The starting design was a nanobody modelled against a DUF2441 domain-containing protein from an unclassified Niallia.

Target sequence: MSEEYFHVSRDDLKIGSILEAKYGQIIQDSRYFMFNDLNYSQYLKEMIIEEERVQSFPKIPSRLKCIYVVDSIELAKKYLKEFNKEFIYRVKITDGIIHKVDMKWMDYNRQSLENIREIARRYFSGQTIGQDTFIECLVEGTVVIENKIYI

Starting nanobody sequence: QVQLQESGGGLVQAGGSLRLSCTASGRTFSTYSMGWFRQAPGKDREFVAAIDGKGTVLDNAGSVKGRFTISRDNAKNTVYLQMNSLKPEDTAVYYCAADYLDYRDPSDVDLYWGQGTQVTVSS

Here is the predicted structure of the unmutated complex.
Amino acid sequence: MSEEYFHVSRDDLKIGSILEAKYGQIIQDSRYFMFNDLNYSQYLKEMIIEEERVQSFPKIPSRLKCIYVVDSIELAKKYLKEFNKEFIYRVKITDGIIHKVDMKWMDYNRQSLENIREIARRYFSGQTIGQDTFIECLVEGTVVIENKIYI
Amino acid sequence: QVQLQESGGGLVQAGGSLRLSCTASGRTFSTYSMGWFRQAPGKDREFVAAIDGKGTVLDNAGSVKGRFTISRDNAKNTVYLQMNSLKPEDTAVYYCAADYLDYRDPSDVDLYWGQGTQVTVSS
């Protein structure tokens, strides 16, 4: 069977549209979130994570420039419920690198800088956390909406 | 998609009050955090105040603390900025912003801006 990829969205997306890498653009917009302590803290954490990627895994897609998808309908349904989303789409990935990571590594609270760097290394290496693993796909490439999945 | 429209700007004398409104259309308003920003001529856009989807005030800029109050009415899809004790330094274009940013969910984030409404405070 061919490998299938899914995007979970709060928006009703047009078939054939190309997904944009919005996360990195929004989190790095200092005019918008620099003055919110939670957003600022996460921005700093993401800068440390990206620094470690550049140093240790420079060929792996950046969290700040990639598209996020999942590789199973079961994960898409879990994601939709957990984050109160509305739609699941099957997507086609062209001209790109796909790297699978365990998103649960990013569920950390208050860590030293070295621990954040170590978490980033485990995350980008593709290591799973084991318990409560949730695989996401980092895509550096073109991701196109193929069709809506009705559930 | 969310579209934002500010209103309520205008000319007011120092010491006066003004209430800005920002009405959102499109997706469920209550899932968005809302914020007010302002930009004076020749300056960078600066943060004024923010409120989460449940109505909890997230922050206020130090320069407006005690004078400006952010609030929202989810039934009307509207966020407000009550501006009291206005000063000439408050003269700026005021922008409404809508944000959905859950750092556990980078796959689906939103950031929208309104067109802005001019506030001019005369001395």

Residues are numbered sequentially along each chain, not by an antibody scheme. All structures and binding effects described here came from computation rather than experiment.

The binder's CDR3 formed most of the interface. Its L101, P106, V109 and L111 covered a largely hydrophobic target surface including Y23, I26, Y32 and Y68, while its D105, D108 and D110 formed salt bridges among the target's basic residues R10, K22 and K85. CDR1 reached target R10 and D11 through R27, and framework residues F37 and F47 met target R31 and F35. Each trial was built on and compared with the reference, the best design up to that point.

## Trial 1: S107G

Binder S107 lay against target Y68 and hydrogen-bonded to target Y79. Replacing it with glycine left predicted binding essentially unchanged, and the mutation was not kept. G107 only grazed target H7 and Y68, suggesting that the serine's hydrogen bond contributed little.

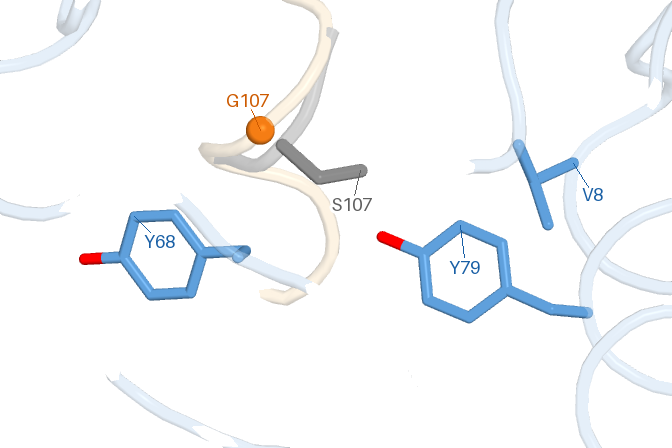
S107G near target V8, Y68 and Y79, with the old side chain in gray, the new one in orange and target residues in blue. Dashes in these pictures mark polar contacts in a single prediction; the discussion ignores those that don't recur across predictions.

## Trial 2: L101F, V109M and L111F

Binder L101 rested on target Y23, V109 on K22, Y23 and I26, and L111 on I26 and Y32. The triple mutant came out behind in the prediction and was discarded. It could not be placed reliably on the target. Larger side chains may have crowded this surface, but no single mutation could be blamed.

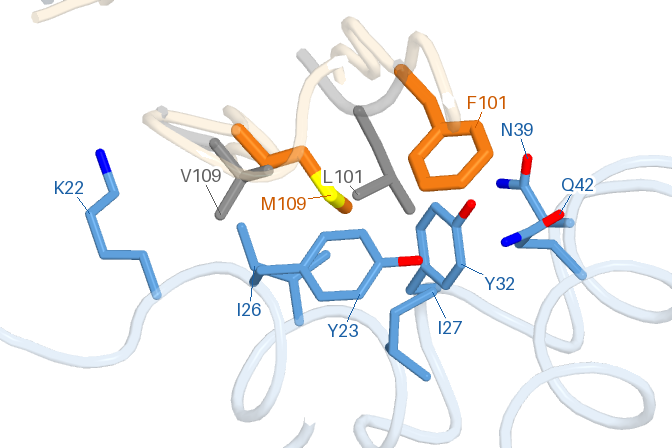
V109M and L101F, with target residues including K22, Y23, I26 and I27.

## Trial 3: Y103F, V109I and Y112D

Binder Y103 touched target Q42, V109 sat against K22, Y23 and I26, and Y112 had no consistent partner. Together, the mutations were predicted to diminish binding sharply and were dropped. No dependable binding orientation emerged, so the effects of the lost hydroxyl, added bulk and new charge could not be separated.

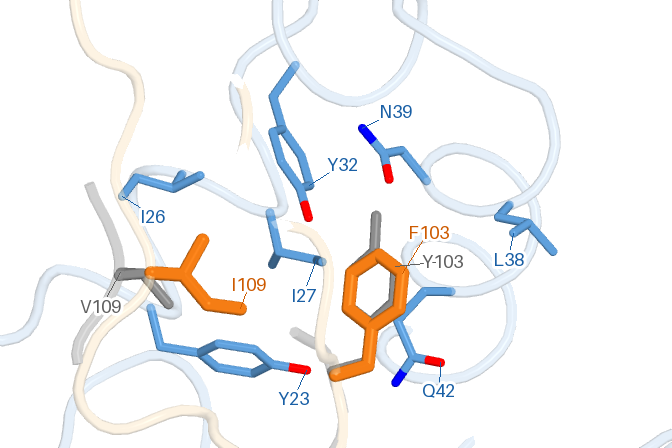
Y103F and V109I, with target residues including Y23, I26, L38 and Q42.

## Trial 4: Y32W

The binder's own Y32, in CDR1, only brushed target R10. Tryptophan made no appreciable difference to the prediction, and the reference stood. W32 remained marginal to R10, so the larger ring apparently found nothing more to cover. Elsewhere, binder R45 came against target R31.

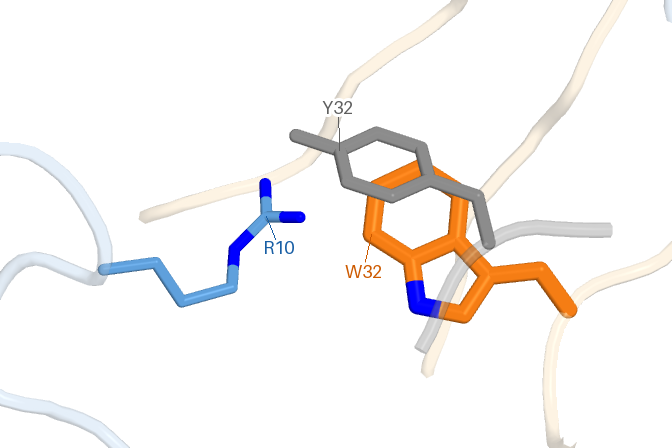
Binder mutation Y32W beside target R10.

## Trial 5: T31E, D99L and L111I

Binder T31 had no stable contact, D99 lay against target Y32, and L111 touched target I26 and Y32. This combination was predicted to boost binding and became the reference.

E31 formed a salt bridge with target R10 and a hydrogen bond with N84, L99 settled against target F35, and I111 retained only slight contact with I26. Among other shifts, binder R27 lost its salt bridge to target D11, and binder D110 its bridge to R10. An acid beside arginine and a leucine in place of an acid among aromatic rings were both plausible gains, but neither was tested alone.

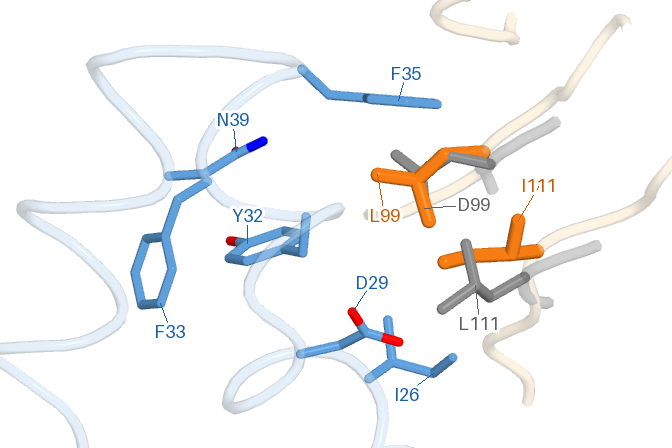
D99L and L111I, with target residues including I26, Y32, F33 and F35.

## Trial 6: D108L

Binder D108 nestled against target S9, R10 and K85, hydrogen-bonding to the R10 backbone and pairing with the charge of K85, although acidic D11 was also close. The leucine variant came out far behind in the prediction and was rejected. L108 touched target F83 and K85 without those polar bonds, and binder R27 and E31 lost their hydrogen bonds to target N84. The carboxylate probably anchored the loop in a way that a nonpolar side chain of similar size could not.

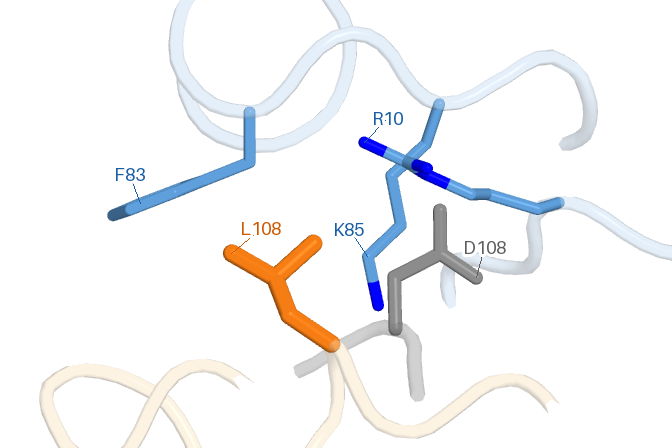
D108L near target R10, F83 and K85, with the old binder laid onto the new pose.

## Trial 7: R27F

Binder R27 formed a salt bridge with target E86 and a hydrogen bond to the N84 backbone, while lying against the similarly charged R10. Phenylalanine was predicted to diminish binding, so arginine stayed. F27 found no lasting partner. Losing the polar interactions apparently outweighed any relief from repulsion.

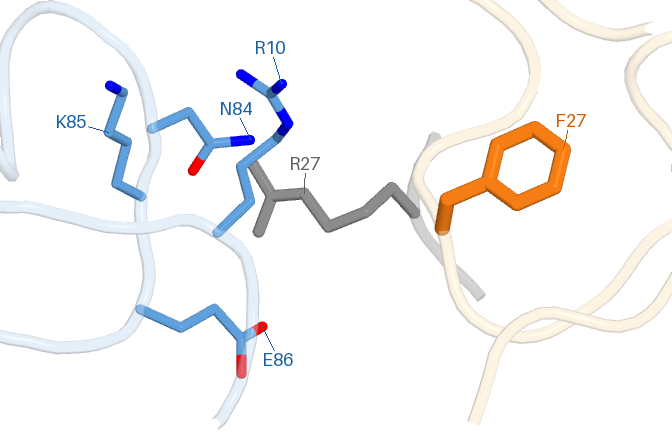
R27F, with target R10, N84, K85 and E86.

## Trial 8: T28N

Binder T28 made no regular contact with the target. With asparagine here, the design came out ahead in the prediction and replaced the reference. N28 hydrogen-bonded to target N84, while binder R27 gave up both its bond to the N84 backbone and its contact with R10. The amide's extra reach may have secured N84 while letting the two arginines separate.

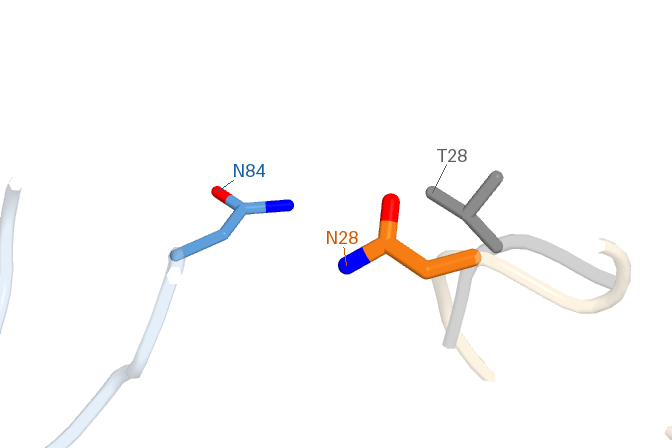
T28N beside target N84.

## Trial 9: Y32R

Binder Y32 still lay at the fringe of target R10. Arginine at this position came out behind in the prediction and was not adopted. R32 gained a salt bridge with target D11, but binder D110 lost its bridge to K22, and binder D52 approached the similarly charged target D37. The new pairing may have shifted the binder at the expense of more useful contacts.

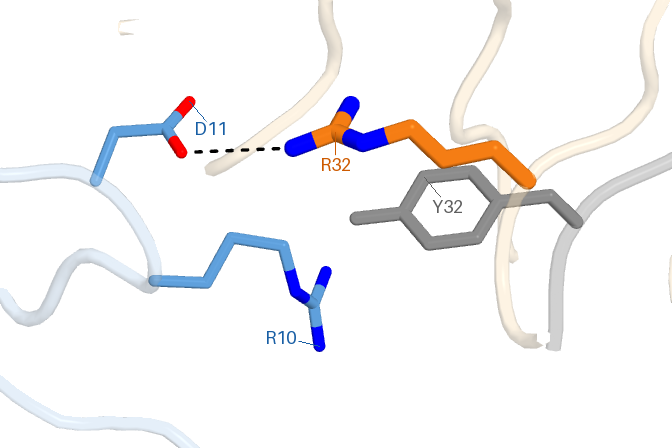
Binder mutation Y32R, with target R10 and D11.

## Trial 10: A98Y, Y100F and D108T

Binder A98 skimmed target F35, Y100 lay against R10 and hydrogen-bonded to it, and D108 now formed salt bridges with both R10 and K85. The set was predicted to diminish binding greatly and was abandoned. Its placement on the target was too uncertain to assign contacts. Removing the D108 carboxylate was a likely contributor, given trial 6, though the other mutations may also have mattered.

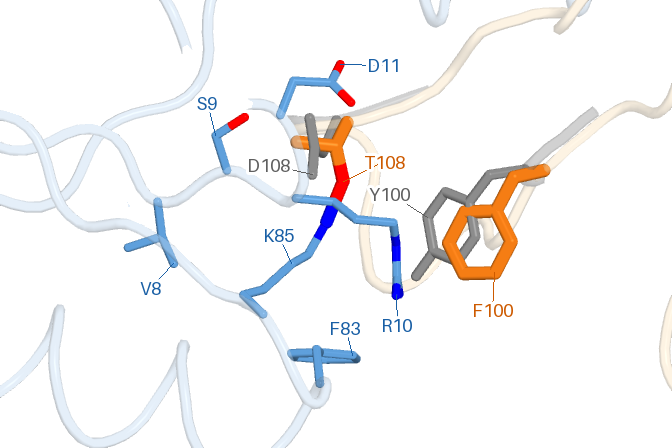
D108T and Y100F, with target residues including S9, R10, D11 and K85.

## Trial 11: Y32A

This mutation removed the ring of binder Y32, which had only a glancing contact with target R10. The variant came out level with the reference in the prediction and was not carried forward. A32 had no steady partner. Binder E31 lost its salt bridge and Y100 its hydrogen bond to target R10, while the D108 backbone gained a hydrogen bond to that residue. The ring seemed dispensable, and some bonds around R10 could apparently be exchanged at little cost.

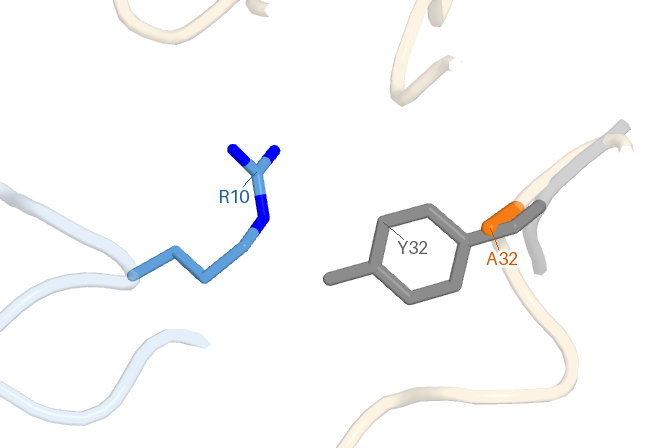
Binder mutation Y32A beside target R10.

## Trial 12: D108H

Binder D108 bridged target R10 and K85, bonded to the R10 backbone and touched S9. Histidine was predicted to diminish binding, and aspartate was retained. H108 still lay against R10 and K85 but made neither the salt bridges nor the backbone bond. As with leucine, occupying the site appeared insufficient without the negative charge.

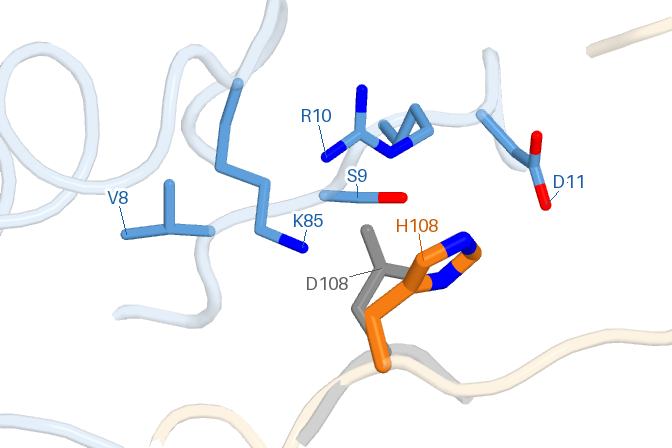
D108H, with target residues including S9, R10, D11 and K85.

## Trial 13: Y32W, Y100R and L101Y

Binder Y32 was peripheral to target R10, Y100 hydrogen-bonded to R10, and L101 contacted target Y23, I27 and N39. In the prediction this variant came out behind, leaving the reference in place. W32 had no consistent contact, and Y101 kept Y23 and I27 but lost N39. R100 paired with target D11 while sitting against the positive R10. Since Y32W alone had been neutral on an earlier reference, that repulsion or the bulkier Y101 was the more likely cause.

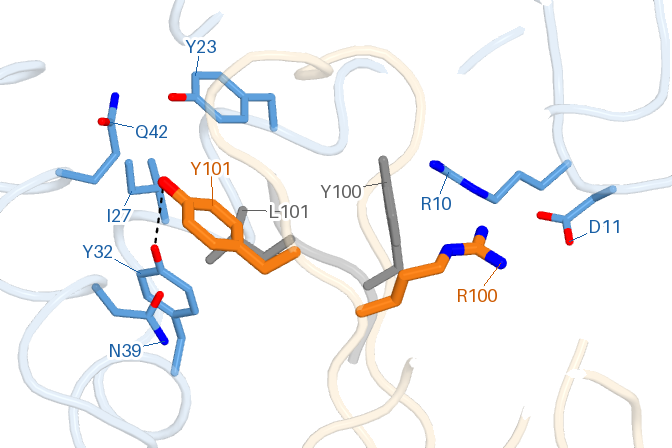
L101Y and Y100R, with target residues including R10, D11, Y23 and I27.

## Trial 14: S107A

Binder S107 still touched target Y68 and hydrogen-bonded to Y79. Predicted binding was about the same with alanine, which was not kept. A107 preserved the Y68 contact without the hydrogen bond, and binder L99 gained contact with target N36. As the glycine result had suggested, the hydroxyl appeared optional.

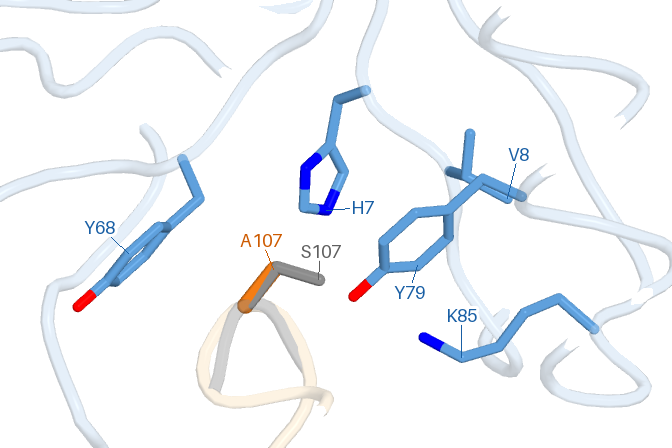
S107A, with target residues including Y68, Y79 and K85.

## Trial 15: D59G

Binder D59, in CDR2, lay against target M34. Glycine was predicted to boost binding, and this design became the reference. G59 had only faint contact with M34, and no new interaction explained the gain. Removing a charge from beside the nonpolar methionine may have helped, as may the added backbone freedom.

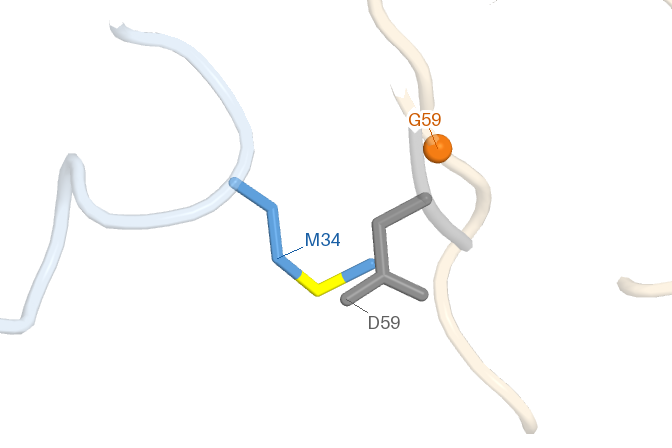
D59G beside target M34.

## Trial 16: V57I

Binder V57, also in CDR2, had no persistent target contact. Isoleucine left the prediction effectively unchanged and was not retained. I57 likewise stayed clear of the target, so the extra carbon presumably had nothing to engage.

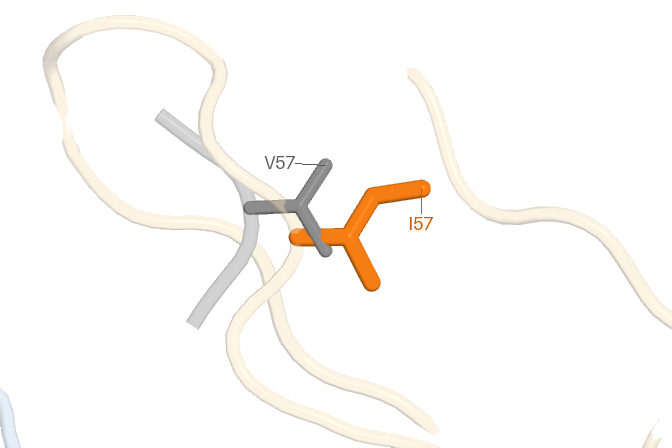
V57I, with no target residue close enough to be drawn.

## The final design

The best design overall came from trial 15 and carried T28N, T31E, D59G, D99L and L111I. It came out far ahead of the starting nanobody in the prediction, although confidence in its modelled interface was only moderate.

Final nanobody sequence: QVQLQESGGGLVQAGGSLRLSCTASGRNFSEYSMGWFRQAPGKDREFVAAIDGKGTVLGNAGSVKGRFTISRDNAKNTVYLQMNSLKPEDTAVYYCAALYLDYRDPSDVDIYWGQGTQVTVSS

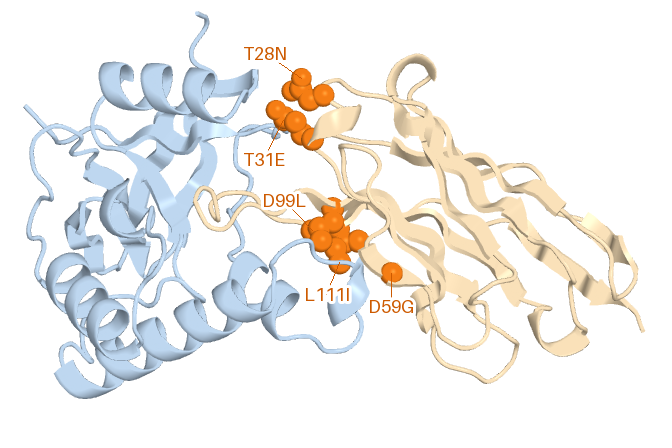
The whole final complex, with the target in pale blue, the binder in pale orange and side chains that differ from the start as orange spheres.

## What the predictions favored

On the target's charged surface, the clearest preference was for aspartate at binder position 108, between target R10 and K85. Binder D105 and D110 also paired with target K85 and K22, though neither was varied. In CDR1, the predictions favored R27 facing target E86 and N28 bonding to target N84. Binder E31 reached target R10 and N84, but arrived as part of a combined change.

On the hydrophobic surface, binder L101, P106 and V109 covered target Y23, while binder F37, F47, L99 and I111 gathered around target F35. Aliphatic residues at 99, 101, 109 and 111 were part of the best design, and enlarging 101, 109 or 111 appeared only in combinations that fared worse. Glycine was preferred to aspartate at binder position 59, beside target M34.

Binder position 107 tolerated glycine or alanine, 57 isoleucine, and 32 alanine or tryptophan, all without gain. The predictions argued against losing the charge at 108 or 27, and against adding arginine near target R10 at position 32 or, less certainly, 100, even when it formed a salt bridge with target D11.